# Tuning a nanobody against adenosylcobinamide kinase

The target is bacterial adenosylcobinamide kinase: MSGKVVFITGGARSGKSRFAQKGAASSGLPVVYVATASARDEEMKTRIEEHRRSRPKEWLTIEEEVDLLGAISTLKEVHAVIIDCLTLWTSNLVERGFEDSQVLSKTEELLEYMKSSRHVFFVISNEIGWGVVPLTPLGRRFRDLQGLVNQMVAKRADEVYLMVCGLPLKVKP

The starting nanobody, numbered sequentially rather than by an antibody scheme: QVQLVESGGGLVQPGRSLRLSCAASGYDIFFDEVAWYRQAPGKQRELVASIIPGRLTYYADSVKGRFTISRDNGKNTVYLQMNSLKPEDTAVYYCNVPSRNYWGQGTQVTVSS

Predicted complex (target, then binder):
Amino acid sequence: MSGKVVFITGGARSGKSRFAQKGAASSGLPVVYVATASARDEEMKTRIEEHRRSRPKEWLTIEEEVDLLGAISTLKEVHAVIIDCLTLWTSNLVERGFEDSQVLSKTEELLEYMKSSRHVFFVISNEIGWGVVPLTPLGRRFRDLQGLVNQMVAKRADEVYLMVCGLPLKVKP
Amino acid sequence: QVQLVESGGGLVQPGRSLRLSCAASGYDIFFDEVAWYRQAPGKQRELVASIIPGRLTYYADSVKGRFTISRDNGKNTVYLQMNSLKPEDTAVYYCNVPSRNYWGQGTQVTVSS
Repeated sequence: MSGKVVFITGGARSGKSRFAQKGAASSGLPVVYVATASARDEEMKTRIEEHRRSRPKEWLTIEEEVDLLGAISTLKEVHAVIIDCLTLWTSNLVERGFEDSQVLSKTEELLEYMKSSRHVFFVISNEIGWGVVPLTPLGRRFRDLQGLVNQMVAKRADEVYLMVCGLPLKVKP
Repeated sequence: QVQLVESGGGLVQPGRSLRLSCAASGYDIFFDEVAWYRQAPGKQRELVASIIPGRLTYYADSVKGRFTISRDNGKNTVYLQMNSLKPEDTAVYYCNVPSRNYWGQGTQVTVSS
């Protein structure tokens, strides 16, 4: 049986993380939470610790800013894997100097692994392409890139949810 | 009610520094790009600096090396540290969340002898 990929997207404060955590908890599998936020900034450390305290203690947390494939490929047994989130992951890659085409290639590699594994993935991203224009040059590049990443994930996912005001709208049965 | 409130502007001599703050209320800016714009009298509003979610920043050539944009997500606030100020930096400075078209009221910066 190939792996299951559930893609969860939406605006800020739309309930994405809570929905992903409920899904993972309901799976009956041991849960791994993969955090992509950088812990190098003082204010980001505080936010990371707050998020950690909000999760069950028995859940394994992996902090990985860049090499998501490497991080999840170390799991020996079948897990429910939460990836929180692709928005920061994409930002981390661009900060490291990856070209847009390299970011898309890494996304494809990740998706190939997820679909061939036996894990159940809950992949979180943000909808940032629905904003009003004009954007700055940096903002436009990031919006377009994140939009392409989101499209790639949605195409390969088994289920896609758009979170609206804390409510899930299933957009891919 | 979403508000962006700029502060920290004022009158300073050339070569001095100012730090502008943009405090957001009613909206969490964590996953948004935040930008600083400025508008001098009789000129078009121009982009000064921006920061996307995470740490990546952009600066206009006219301020690169002198200005630094940063964010404090615990305070829901974005800063613009302005060093080595020049008379050409005189303008009203605006904080903006481009994706939502949120704008602050602006804070005046005047650099003169």

Every structure here is predicted, and each swap's effect is inferred from a computed interface score, with nothing measured in the lab.

## CDR1 and CDR2 against the target's helices

The first design is Pro53Thr, in the binder's CDR2. Pro53 rests against the target's Phe142, and its backbone hydrogen-bonds to the target's Ser91. The design is inferior by the score, so the starting nanobody remains the parent sequence, the best so far and the base for the next swap. No reliable bound arrangement emerges. Proline restricts the backbone, and threonine may leave this loop less well set up to meet both residues.

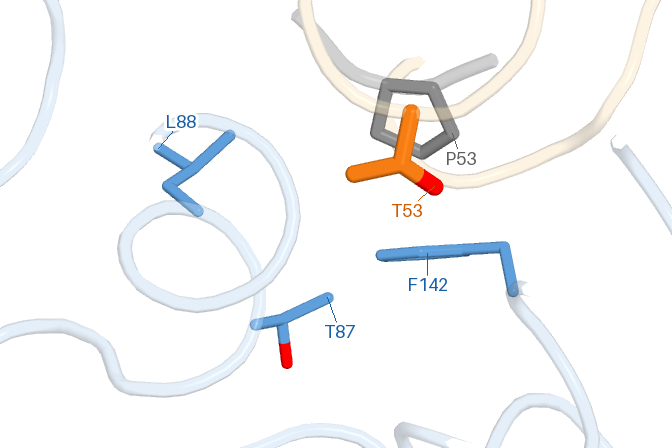
Pro53Thr near the target's Thr87, Leu88 and Phe142, with the old side chain in gray, the new one in orange and target residues in blue. Here and below, any dashes link polar atoms that lie close in one sampled model; the text follows the consensus of the predictions, so the two can differ.

Glu33Ser changes a CDR1 residue that touches the target's Thr136 and hydrogen-bonds to both Thr136 and the backbone of Gly139. By the score it is inferior, and Glu33 stays. The binder cannot be placed with confidence, but serine is plausibly too short to reach glutamate's partners.

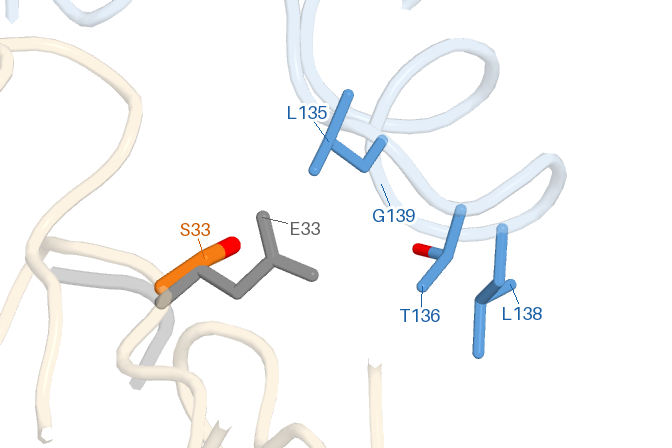
Glu33Ser beside the target's Leu135, Thr136, Leu138 and Gly139.

Pro53Arg puts a long, charged side chain where proline meets the target's Ser91 and Phe142. This design is also inferior by the score and is dropped. Again the placement is uncertain. With two very different replacements faring poorly, the likely common cause is the loss of proline's compact, rigid ring.

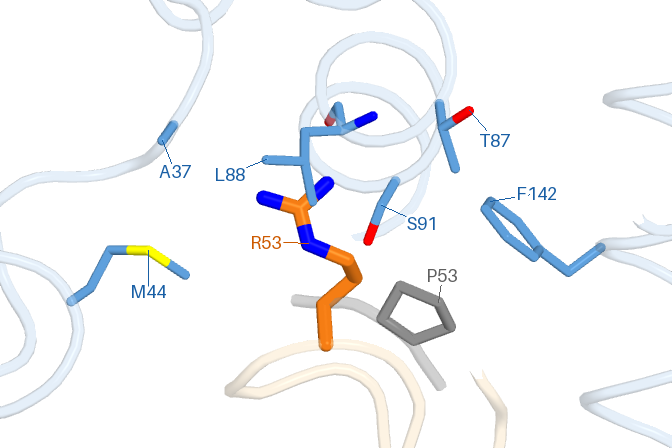
Pro53Arg laid onto the parent's pose, near the target's Ala37, Met44, Thr87, Leu88, Ser91 and Phe142.

Next door, Ile52Tyr replaces a CDR2 side chain that lies against the target's Leu138 and Phe142. The score rates it superior, and it becomes the parent sequence. Tyr52 contacts Leu138 and Gly139 and donates or accepts a hydrogen bond at Thr136. Elsewhere on the binder, Glu33 and Leu47 let go of Thr136, while Leu56 picks up the target's Glu95. Tyrosine seems to suit this boundary between helix and loop, covering a nonpolar surface with its ring and reaching a polar partner with its hydroxyl.

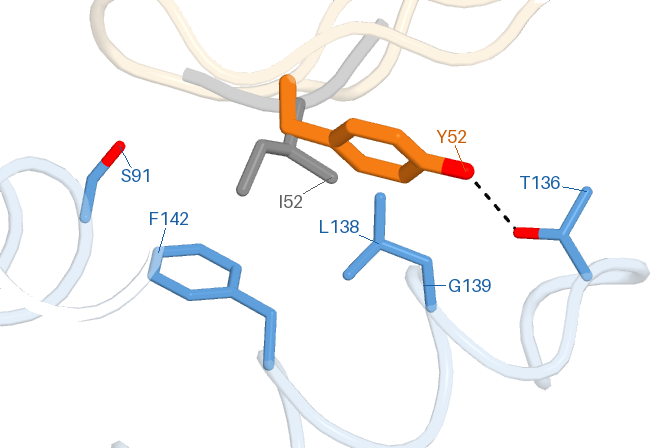
Ile52Tyr among the target's Ser91, Thr136, Leu138, Gly139 and Phe142.

## Contacts across the three CDRs

In CDR3, Pro98Glu swaps a residue that only grazes the target's Val132. The result is inferior by the score, and proline is kept. No dependable pose comes out. Such a light contact explains little, so proline may matter more for shaping the loop, or a negative charge may sit poorly near this largely nonpolar stretch of target.

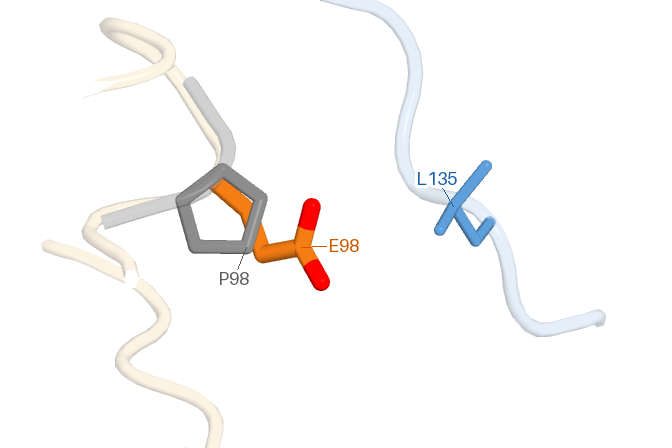
Pro98Glu near the target's Leu135.

Phe31Arg alters a CDR1 residue nestled among the target's Ala12, Cys85, Thr87, Leu88 and Asn126. It proves inferior by the score and is set aside. The prediction settles on no trustworthy complex. All five neighbors are uncharged, so arginine would probably have to shed water without a salt bridge to repay the cost.

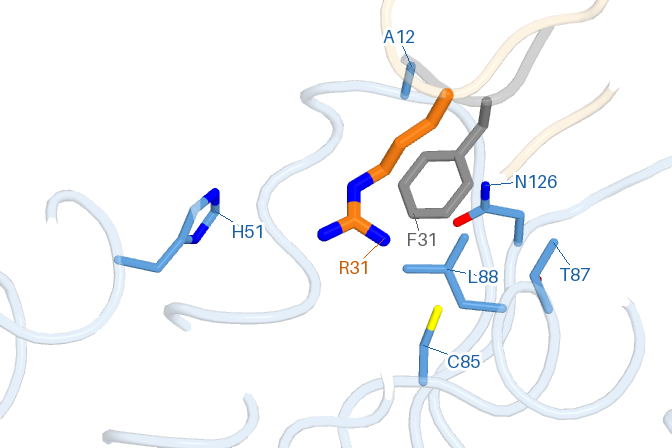
Phe31Arg among the target's Ala12, His51, Cys85, Thr87, Leu88 and Asn126.

Leu56Ile moves the branch point of a CDR2 side chain that touches the target's Val94, Glu95, Leu138 and Phe142. The score finds it inferior, so Leu56 remains. Isoleucine keeps three of those partners but trades Glu95 for Ser91. The binder's Glu33 and Tyr37 gain contact with the target's Leu135, while Tyr52 loses Leu138 and Ser99 loses its backbone hydrogen bond to Val132. Branching closer to the backbone may nudge the whole binder, which suggests that shape matters here as well as hydrophobicity.

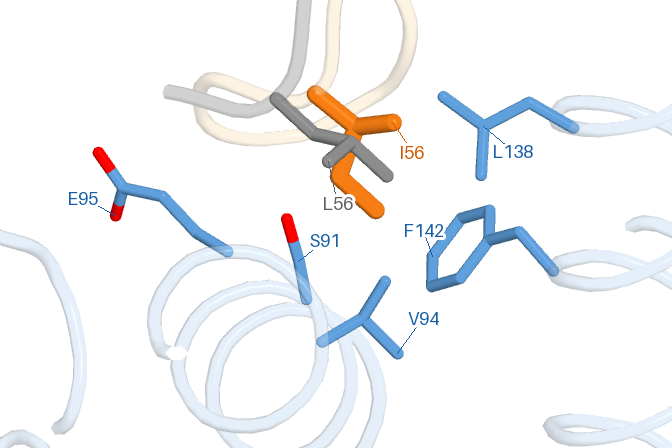
Leu56Ile against the target's Ser91, Val94, Glu95, Leu138 and Phe142.

Arg100Lys exchanges one positive residue for another at a CDR3 position with no lasting target contact. By the score the two are about level, and the parent sequence keeps arginine. Lysine finds no stable partner either, consistent with a position that contributes little directly.

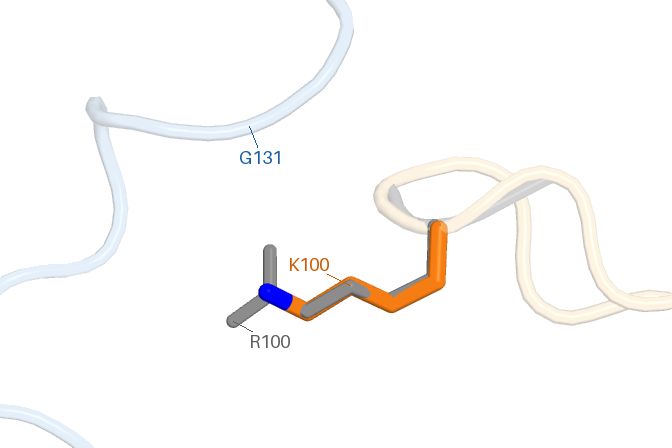
Arg100Lys near the target's Gly131.

Gly54Gln adds a side chain in CDR2, where glycine just brushes the target's Leu88 and Ser91. This design is inferior by the score and is not carried forward. Glutamine does make contacts: it touches Ala37, Ser38 and Leu88, hydrogen-bonds to Asn92 and the Ser38 backbone, and bonds to Ser91 through its own backbone. The binder's Arg55 and Tyr58 gain contacts too. However, Phe31 loses the target's Thr87, Pro53 loses Phe142, and Ser99 loses its bond to Val132. The added bulk may displace contacts worth more than those it creates, or the turn may need glycine's flexibility.

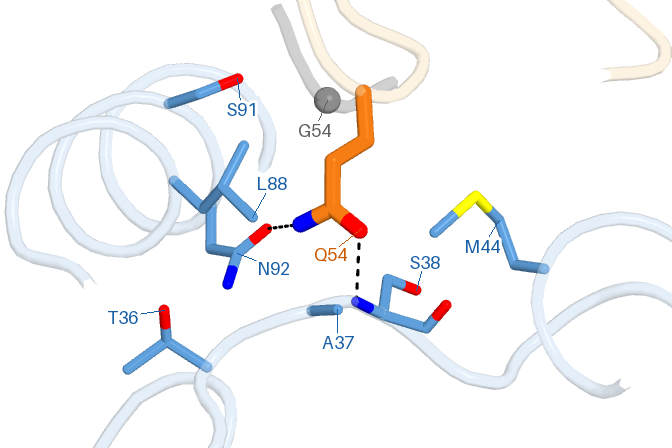
Gly54Gln among the target's Thr36, Ala37, Ser38, Met44, Leu88, Ser91 and Asn92.

## The target's loops and the patch around Leu88

Ser99Asn changes the CDR3 residue that makes a backbone-to-backbone hydrogen bond with the target's Val132. It is superior by the score and joins Tyr52 in the parent sequence. Asn99 hydrogen-bonds to the Val132 backbone and also settles against Gly131. Glycine leaves the target's main chain exposed, and asparagine's longer, polar side chain probably fits against it better than serine can.

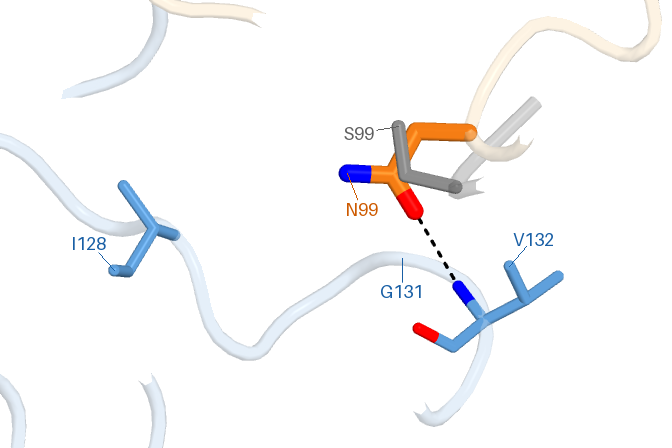
Ser99Asn beside the target's Ile128, Gly131 and Val132.

Asp28Glu lengthens a CDR1 acid that leans on the target's Arg13 and forms salt bridges with Arg13 and Arg47. The score is essentially unchanged, and Asp28 stays. Glutamate keeps the same interactions, although the binder's Phe30 slips off Arg47. The flexible arginines can apparently accommodate either length of acid.

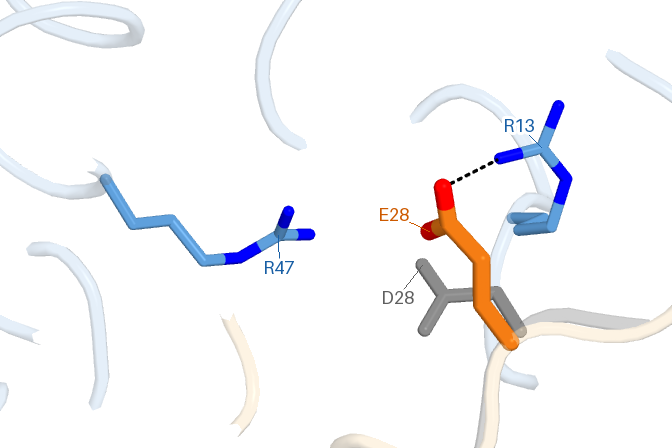
Asp28Glu with the target's Arg13 and Arg47.

Phe31Met puts a flexible, nonpolar chain where the ring meets the target's Ala12, Cys85, Thr87, Leu88 and Asn126. The design comes out superior by the score, and Met31 enters the parent sequence. Methionine keeps only Thr87 and Leu88, while the backbone of the binder's framework residue Asn73 gains a hydrogen bond to the target's Arg47. Perhaps the slimmer side chain lets the binder seat more comfortably. Arginine is flexible too, so its poorer showing suggests that this site also needs a neutral residue.

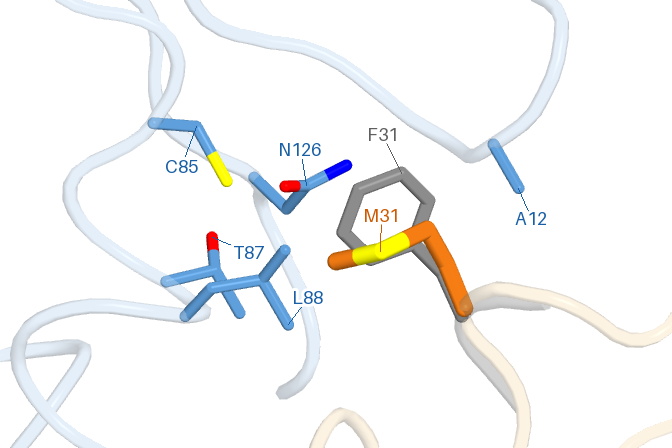
Phe31Met among the target's Ala12, Cys85, Thr87, Leu88 and Asn126.

Asn99Ser restores the original CDR3 residue, replacing the asparagine that touches the target's Gly131 and bonds to the Val132 backbone. By the score the reversal is inferior, so Asn99 is retained. Serine only skims both residues, and the binder's Asn73 loses its bond to Arg47, though Tyr37 gains Leu135. Asparagine is therefore preferred with either phenylalanine or methionine at binder position 31, probably for its better reach.

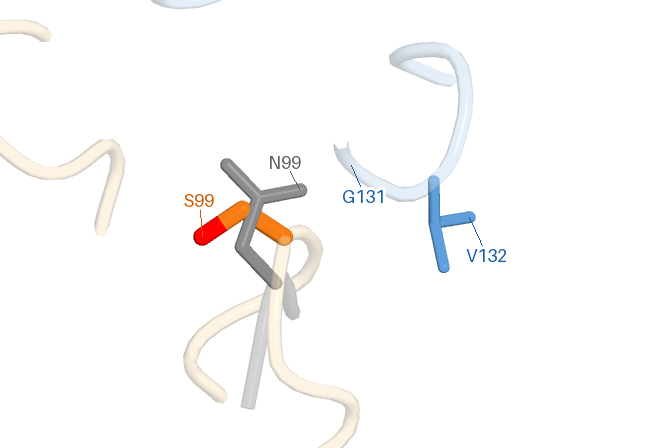
Asn99Ser beside the target's Gly131 and Val132.

Phe30Tyr adds a hydroxyl to a CDR1 ring that sits against the target's Met44, Arg47 and Leu88. It is roughly tied by the score, and the parent sequence keeps phenylalanine. Tyr30 holds Arg47 and Leu88 but gives up Met44, while the binder's Met31 gains Asn126. The shared ring appears to do the work, with no evident benefit from the hydroxyl.

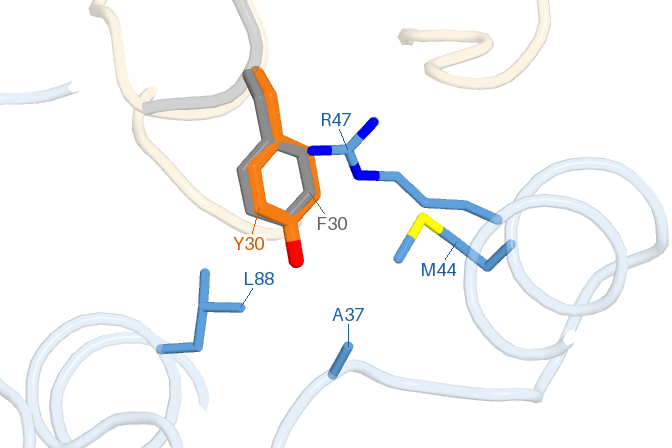
Phe30Tyr near the target's Ala37, Met44, Arg47 and Leu88.

## Along the target from Val132 to Phe142

Tyr52Leu replaces the CDR2 tyrosine, which in the current parent sequence hydrogen-bonds to the target's Thr136 and contacts Gly139 and Phe142. The design is far inferior by the score, and Tyr52 stays. Leucine covers Leu138, Gly139 and Phe142, and the binder's Arg55, Leu56 and Pro98 each gain a contact, but the Thr136 bond is gone. Both isoleucine and leucine trail tyrosine, pointing to its hydroxyl, its ring or both as the advantage.

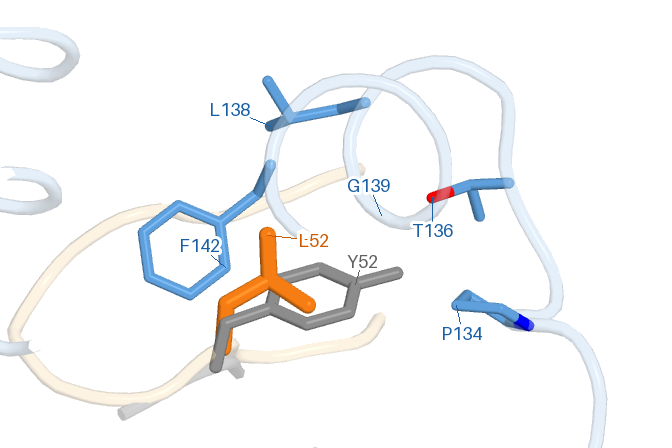
Tyr52Leu among the target's Pro134, Thr136, Leu138, Gly139 and Phe142.

Pro98Glu now appears in a parent sequence carrying Met31 and Asn99, where the proline still makes only glancing contact with the target's Val132. The score puts it far inferior, and it is discarded. Glu98 merely brushes Leu135, the binder's Tyr37 gains contact with that same leucine, and Asn73 loses its bond to Arg47. These modest shifts do not readily explain so large a drop. Altered loop shape or an unpaired charge could account for both results at this position.

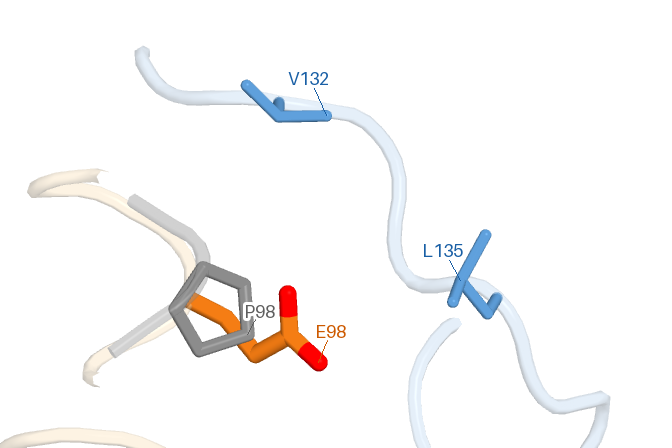
Pro98Glu near the target's Val132 and Leu135.

## What this target wants from a binder

The best design combines Phe31Met + Ile52Tyr + Ser99Asn. It is far superior to the start by the score, though its predicted interface is only moderately confident.

Its sequence is: QVQLVESGGGLVQPGRSLRLSCAASGYDIFMDEVAWYRQAPGKQRELVASIYPGRLTYYADSVKGRFTISRDNGKNTVYLQMNSLKPEDTAVYYCNVPNRNYWGQGTQVTVSS

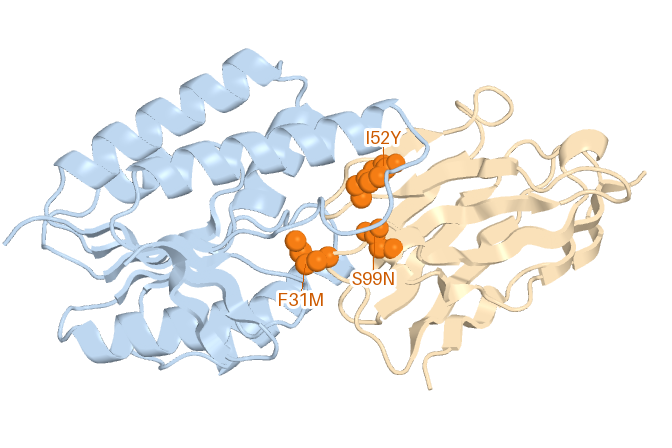
The whole final complex, with the target in pale blue, the binder in pale orange and the side chains that differ from the start as orange spheres.

In CDR1, the predictions favor an acid at binder position 28 facing the target's Arg13 and Arg47, an aromatic ring at 30 against Arg47 and Leu88, and flexible, neutral methionine at 31 against Thr87 and Leu88. In CDR2, they favor Tyr52 reaching the target's Thr136, Pro53 beside Ser91 and Phe142, tiny Gly54, and Leu56 on the patch formed by Val94, Leu138 and Phe142. In CDR3, they favor Pro98 followed by Asn99, which meets the target's loop at Gly131 and Val132. The binder's Arg55, Tyr58, Asp72 and Asn73 also touch the target, but their preferences are untested.

The predictions argue against arginine at binder position 31, aliphatic residues at 52, glutamine at 54, isoleucine at 56 and the tested replacements for either proline. Shortening Glu33 to serine is also disfavored, at least in the starting design. Above all, they favor side chains that fit without disturbing the rest of the interface, even when another choice touches more of the target.